Side-chain requirements of a minibinder against UPF0147 protein DRN63_01755

The largely helical site on UPF0147 protein DRN63_01755 posed a mixed chemical problem. Its aromatic and aliphatic side chains lay among hydroxyl and charged groups, so a binder had to cover nonpolar surface without leaving polar atoms unpaired.

Target sequence: MVEVKELEEAIKNLSQILEDRTVPRNIKEAVERAKNALEDESKELKVRIDAAIHALEEVSNDPNMPIYTRTQIWSIVSLLESI

Starting minibinder, 94 residues: MKRRGGGSDREKRRRIRELQREMRKGLRIYEFVHKLNRVVLIRYKKAVRENGPFSPDAIELKKLAKELQEIKDFIQDIIYKMDKEKRRLEEEIQ

In silico complex, binder last:
């Protein structure tokens, strides 16, 4: 099974959050860290995934995260965990 | 007599609150399914490590994880549509 497709989908979905003007800056910063971690080809895939999930979970309890954004982040975490 | 003023804004704010309440209900269901799906994925990975990705348990767990993800996608779409309407109403309130 080729896992590159799921990785590309996660990066695309993270980018969609970055483009959403309703998302607070601190949440966008965590999303960008997650995206950068996935894009860091100098590291093993497992390390990239673990770093991305960690960044997203750091903001997962933020009460200012919009409800739809929260579902997007959880969906991305699930996608990453399925690799 | 237009509905751009105080009365119309009051109805829009009421609708915004209703949408927010319904989105929270959807989120609670979404989070329940999400937590279940994470457990299923943990079990899937264990089955793959122990018996390989084509073992009966691994295949069944992967299928279940996909079905749970489809439920999450459905709920997410409903929440998306409510969020889109909520944002539209918020823009109409000056």
């Amino acid at each position: 099974m080729v896992e590159v497709k799921e990785l590309e989908e996660a990066i695309k979905n993270l980018s969609q959050i970055l483009e959403d003007r309703t998302v607070p800056r601190n949440i966008k910063e965590a999303v960008e860290r997650a995206k950068n971690a996935l894009e860091d080809e100098s590291k093993e895939l497992k390390v990239r995934i673990d770093a991305a999930i960690h960044a997203l979970e750091e903001v997962s309890n933020d009460p200012n995260m919009p409800i739809y954004t929260r579902t997007q982040i959880w969906s991305i975490v699930s996608l990453l965990e399925s690799i | 007599m237009k509905r751009r003023g105080g009365g119309s804004d009051r109805e829009k704010r009421r609708r915004i609150r209703e949408l927010q309440r319904e989105m929270r209900k959807g989120l609670r269901i979404y989070e329940f399914v999400h937590k279940l799906n994470r457990v299923v994925l943990i079990r899937y990975k264990k089955a793959v490590r122990e018996n390989g990705p084509f073992s009966p348990d691994a295949i069944e767990l992967k299928k279940l994880a996909k079905e749970l993800q489809e439920i999450k996608d459905f709920i997410q779409d409903i929440i998306y549509k409510m969020d889109k309407e909520k944002r539209r109403l918020e823009e109409e309130i000056q």

All structures and outcomes described here were computed, with the interface assessed in models rather than by experiment. Each round made replacements in the baseline, the best binder up to that point.

Round 1. The replacements were K to F at loop position 2, L to E at 27 in helix 1, and K to M at 72 in helix 2. Binder K2 had no lasting contact, L27 lay against target I67 and R70, and K72 hydrogen-bonded to target S78. In their presence, predicted binding appeared enhanced, and all three were carried forward. Binder E27 formed a salt bridge with target R70 while touching I67 and W74; the methionine only grazed S78, and the phenylalanine remained unengaged. The charge pair may have helped, but its contribution was not isolated.

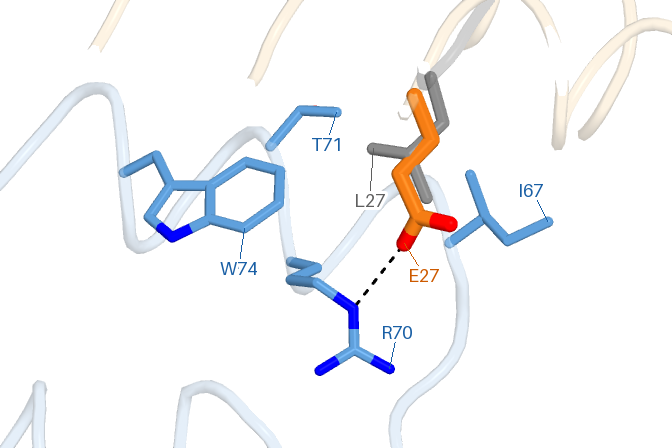
L (gray) to E (orange) at position 27, with target I67, R70 and W74 in blue. Only one of the repeated predictions is pictured each time, with dashes for its possible hydrogen bonds; the text counts only contacts that most of the models share.

Round 2. Helix 1 received E to L at position 27, Y to F at 30 and N to R at 37. The glutamate had paired with target R70, the tyrosine had hydrogen-bonded to the backbone of T71 and S75, and the asparagine had grazed S78. This form was predicted to perform on a par with the baseline and was not kept. Those bonds disappeared, but binder R37 hydrogen-bonded to target S78 and S82, and binder E31 to target W74, possibly in compensation.

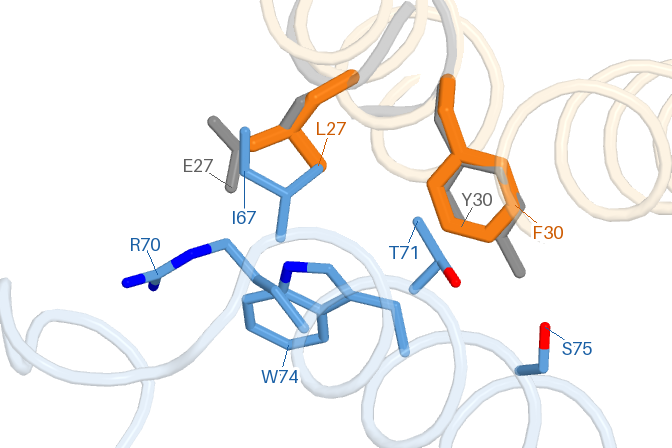
Y to F at position 30 and E to L at 27, with target R70, T71 and W74.

Round 3. H to S at position 34 in helix 1 accompanied D to V at 83 in helix 2. The histidine had rested on target W74 and V77, the aspartate on Y68. The pair seemed to diminish predicted affinity sharply. Serine scarcely reached target W74, and valine scarcely reached Y68, suggesting a cost to uncovering these aromatic rings.

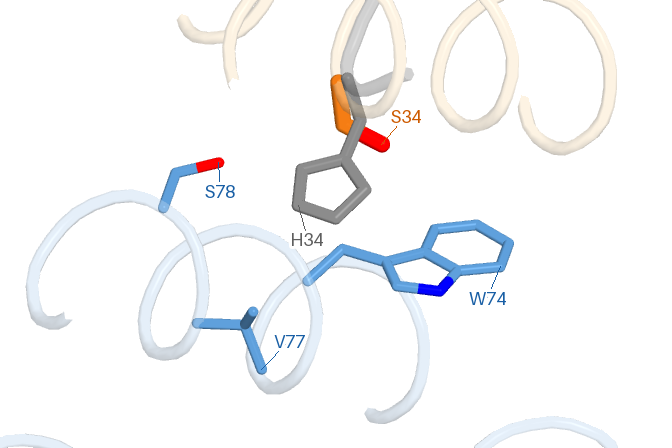
H to S at position 34, with target W74, V77 and S78.

Round 4. E to D at position 27 and R to M at 38 altered helix 1 residues that formed salt bridges, the former with target R70, the latter with E57 and E81. Introducing them gave a steep decline in predicted binding. Aspartate kept its bridge, whereas methionine merely lay against target S78 and E81. Leaving the target's acids without their partner was a likely cause, although the shorter aspartate also lost contact with W74.

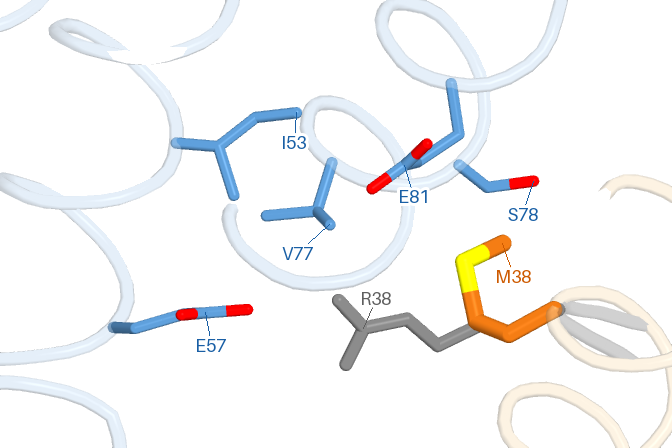
R to M at position 38, with target E57, S78 and E81.

Round 5. Y to W at position 30 came with Q to E at 69 and I to V at 79, both in helix 2. The tyrosine had engaged target T71, W74 and S75, the glutamine had brushed S75 and S78, and the isoleucine had touched Y68. With these replacements, predicted binding appeared greatly diminished. No reliable arrangement of the complex emerged, so crowding by the larger indole ring remained conjecture.

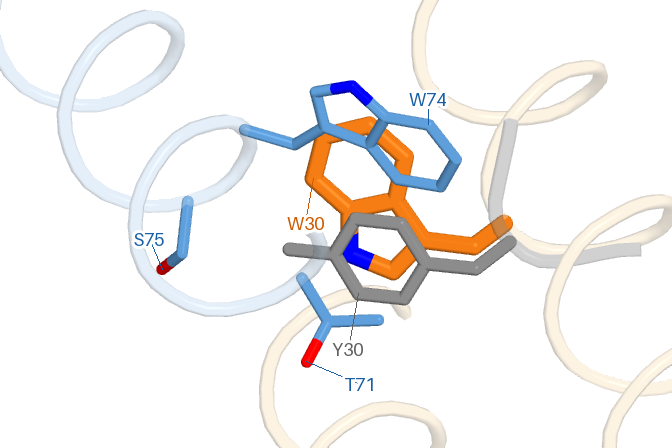
Y to W at position 30, with target T71, W74 and S75.

Round 6. H to F at position 34 was paired with R to K at 87 in helix 2. The histidine had contacted target W74 and V77, the arginine D20 and T22. This form was predicted to outperform the baseline, and both replacements were carried forward. Binder F34 covered target W74, V77 and S78, while the lysine kept the hydrogen bond to T22 but lost the salt bridge to D20. A nonpolar ring plausibly suited the tryptophan and valine better than polar imidazole, though neither replacement was tested alone.

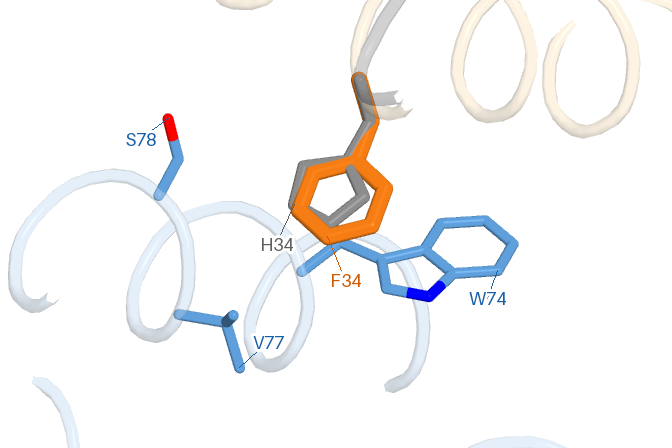
H to F at position 34, with target W74, V77 and S78.

Round 7. Y to F at position 30 joined two helix 2 replacements, Q to E at 76 and E to A at 92. Binder Y30 and Q76 had both hydrogen-bonded to target T71; binder E92 had no stable contact. The set seemed to leave predicted affinity intact and was not adopted. Phenylalanine lay against target T71, W74 and S75, while the new glutamate stayed against Y68 and T71 and bonded to S75. Preserved packing apparently mattered more than the particular hydrogen bonds.

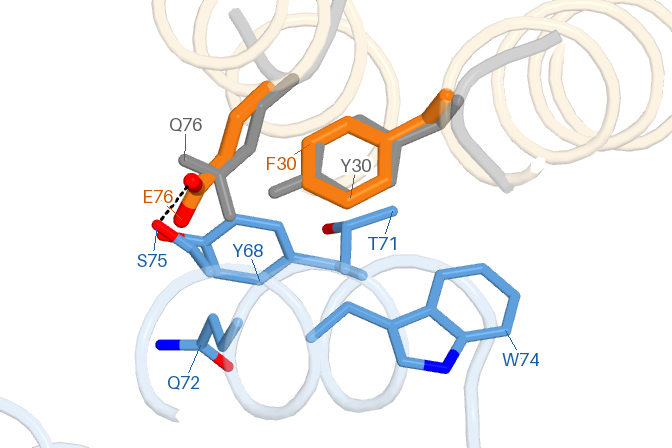
Q to E at position 76 and Y to F at 30, with target Y68, T71, W74 and S75.

Round 8. Helix 1 received R to V at position 24 and E to K at 27. Both original residues had touched target I67, and the glutamate had paired with R70. The result was a large decline in predicted binding. The binder could not be placed with confidence, but repulsion between lysine and target R70 was a plausible contributor.

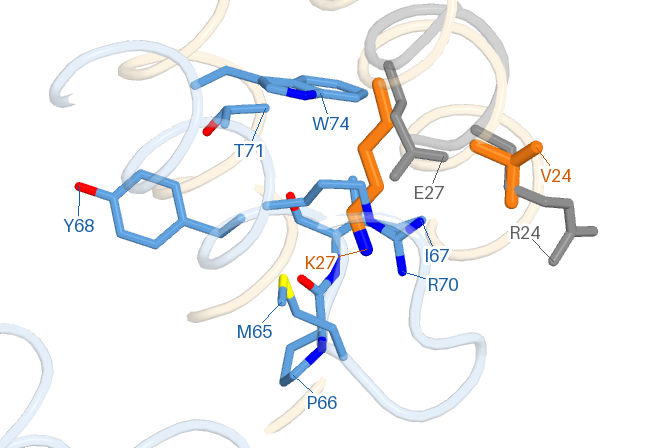
E to K at position 27 and R to V at 24, overlaid on the baseline pose, with target I67 and R70.

Round 9. F to S at position 34 and Y to P at 80 in helix 2 replaced rings that had rested on target W74 and Y68, respectively. In their presence, modelled binding appeared severely diminished. The complex had no dependable geometry. Serine probably offered too little nonpolar surface, and proline, lacking a backbone amide hydrogen, may have disrupted its helix.

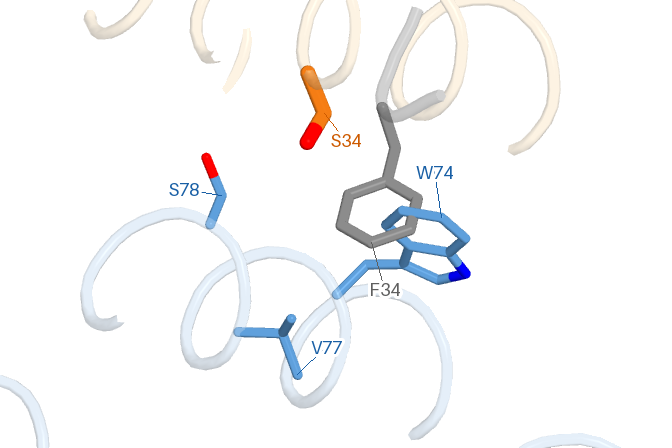
F to S at position 34, with target W74, V77 and S78.

Round 10. Y to F at position 30 was combined with Y to K at 80. The first tyrosine had bonded to the target backbone at T71 and S75, and the second had leaned on Y68. This form performed on a par with the baseline in the prediction and was not retained. Phenylalanine still covered target T71 and W74, and lysine still met Y68, presumably through its methylene groups. Binder Q76 gained a hydrogen bond to target S75, perhaps offsetting the missing hydroxyl.

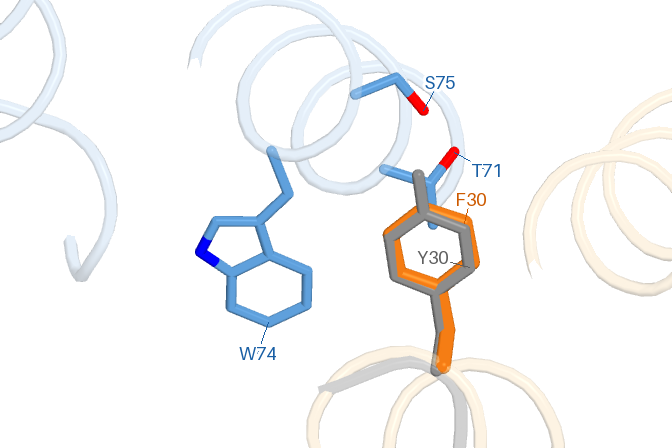
Y to F at position 30, with target T71, W74 and S75.

Round 11. Y to F at position 30 again removed the hydroxyl that bonded to the target backbone, this time alongside F to D at 54, a loop position without persistent target contact. The pair seemed to leave computed affinity intact, and the baseline stood. The ring stayed on target T71 and W74, binder Q76 again bonded to target S75, and the aspartate found no partner. The hydroxyl therefore looked dispensable.

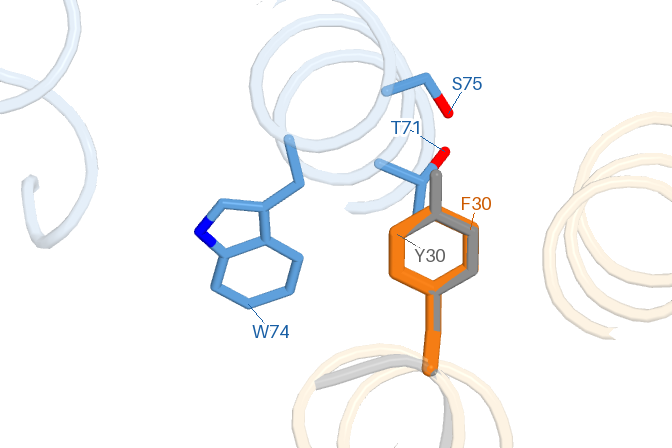
Y to F at position 30, beside target T71, W74 and S75.

Round 12. E to L at position 27 and Y to K at 80 replaced partners of target R70 and Y68, respectively. Introducing them produced no appreciable shift in predicted binding, and neither was kept. Leucine lay against target I67 and R70, lysine against Y68, and binder E31 hydrogen-bonded to target W74. These contacts apparently made the salt bridge to R70 unnecessary.

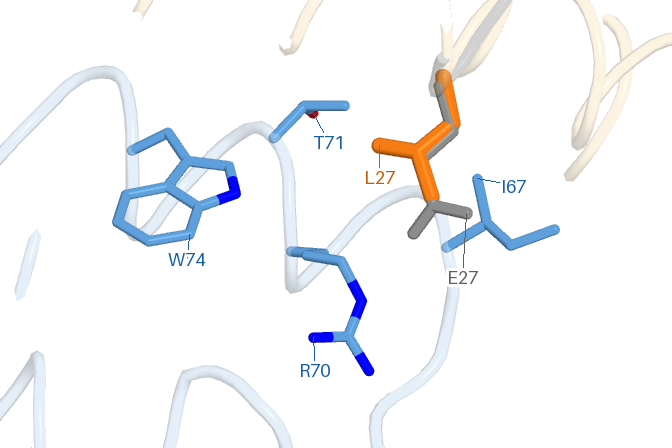
E to L at position 27, with target I67, R70 and W74.

Round 13. The replacements were F to Y at position 34 and L to K at 41 in helix 1, with I to Y at 79. The phenylalanine had covered target W74, V77 and S78, the leucine E81 and S82, and the isoleucine Y68. With all three present, predicted binding appeared strongly diminished. Binder Y34 kept the same neighbours, the lysine hydrogen-bonded to target S78 and S82, and binder Y79 reached additionally to target I67 and T71. Binder Q76 lost its bond to the target T71 backbone, but the contacts did not readily explain so large a decline.

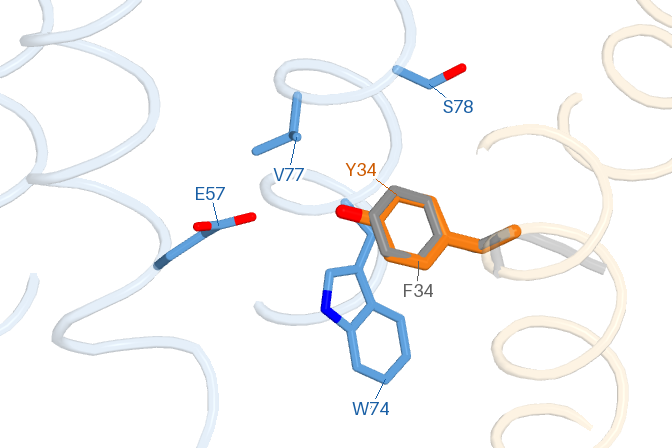
F to Y at position 34, with target E57, W74, V77 and S78.

Round 14. E to Y at position 31 and K to I at 45, both in helix 1, accompanied M to T at 72. The glutamate had touched target W74, the lysine had hydrogen-bonded to the backbone of E81 and I83, and the methionine had grazed S78. This form was predicted to perform far worse than the baseline. Its placement was uncertain, but isoleucine's inability to donate side-chain hydrogen bonds offered one explanation.

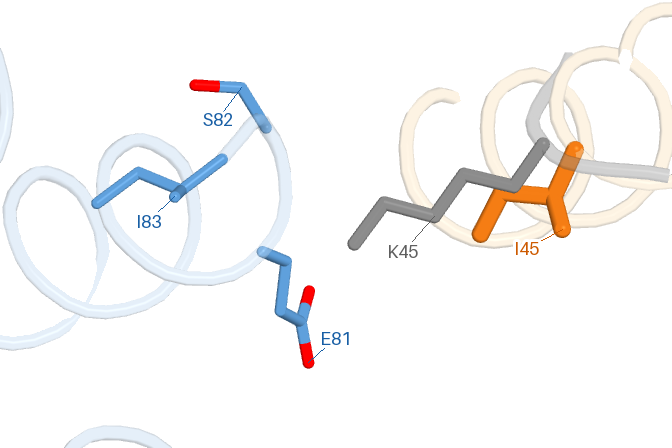
K to I at position 45, overlaid on the baseline pose, with target E81, S82 and I83.

Round 15. K to E at position 45 came with Y to H at 80. The lysine had bonded to the backbone at the target's C-terminal end, and the tyrosine had contacted target Y68. The pair seemed to diminish modelled affinity greatly. No trustworthy complex was obtained. Since position 80 had tolerated lysine, suspicion fell on the glutamate, which could not donate to backbone oxygens and may have repelled target E81.

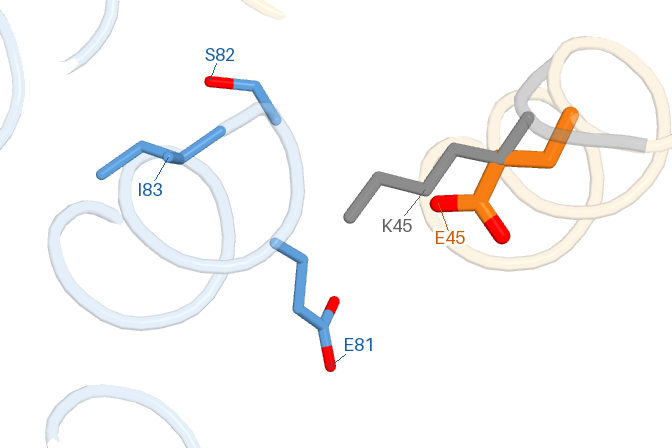
K to E at position 45, overlaid on the baseline pose, with target E81, S82 and I83.

Round 16. R to W at position 24 and E to R at 27 replaced neighbours of target I67, the second also paired with R70. Introducing them brought a steep decline in predicted binding. Both new residues still touched target I67, but binder R27 put its positive charge close to target R70. Repulsion would also fit round 8, although position 24 changed on both occasions.

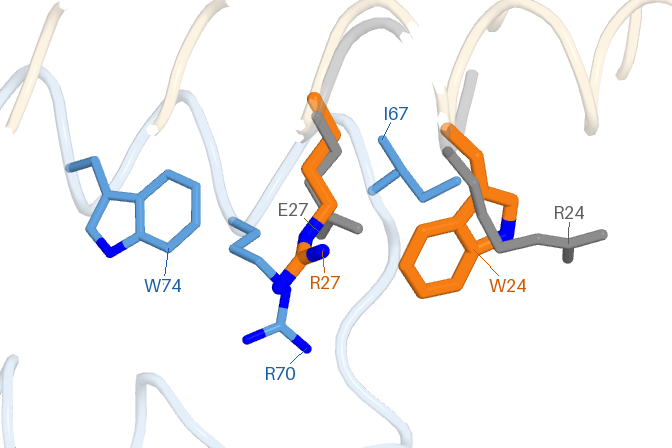
E to R at position 27 and R to W at 24, with target I67, R70 and W74.

The best design overall came from round 6 and had a confidently predicted interface. It differed from the start by K to F at position 2, L to E at 27, H to F at 34, K to M at 72 and R to K at 87.

Final sequence: MFRRGGGSDREKRRRIRELQREMRKGERIYEFVFKLNRVVLIRYKKAVRENGPFSPDAIELKKLAKELQEIMDFIQDIIYKMDKEKKRLEEEIQ

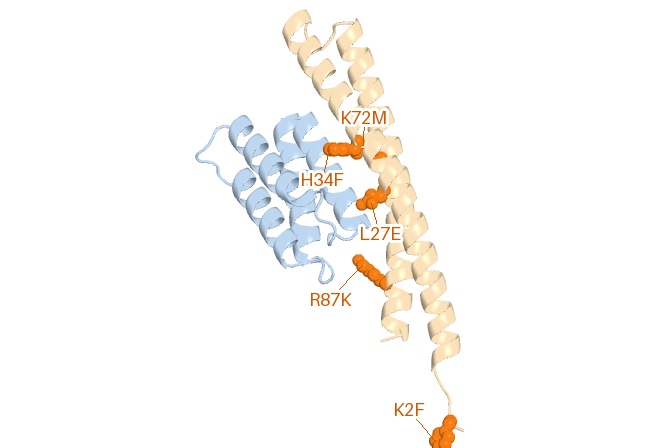
The final complex, with the target pale blue, the binder pale orange and side chains differing from the start as orange spheres.

Along binder helix 1, the predictions favored phenylalanine at position 34 over target W74 and V77, and tyrosine or phenylalanine at 30 against target T71 and W74. Position 27 accepted glutamate or leucine beside target I67 and R70. Positively charged donors were favored further along, with arginine at 38 facing target E57 and E81, and lysine at 45 reaching the target's C-terminal backbone. On helix 2, binder Q76, I79, Y80 and D83 surrounded target Y68, with glutamate tolerated at 76 and lysine at 80, while binder K87 bonded to target T22.

The predictions disfavored designs with positive charge at position 27, tryptophan at 30, serine or tyrosine at 34, loss of the basic residue at 38 or 45, or proline within helix 2. Because every round combined replacements, each of these individual preferences remained an inference.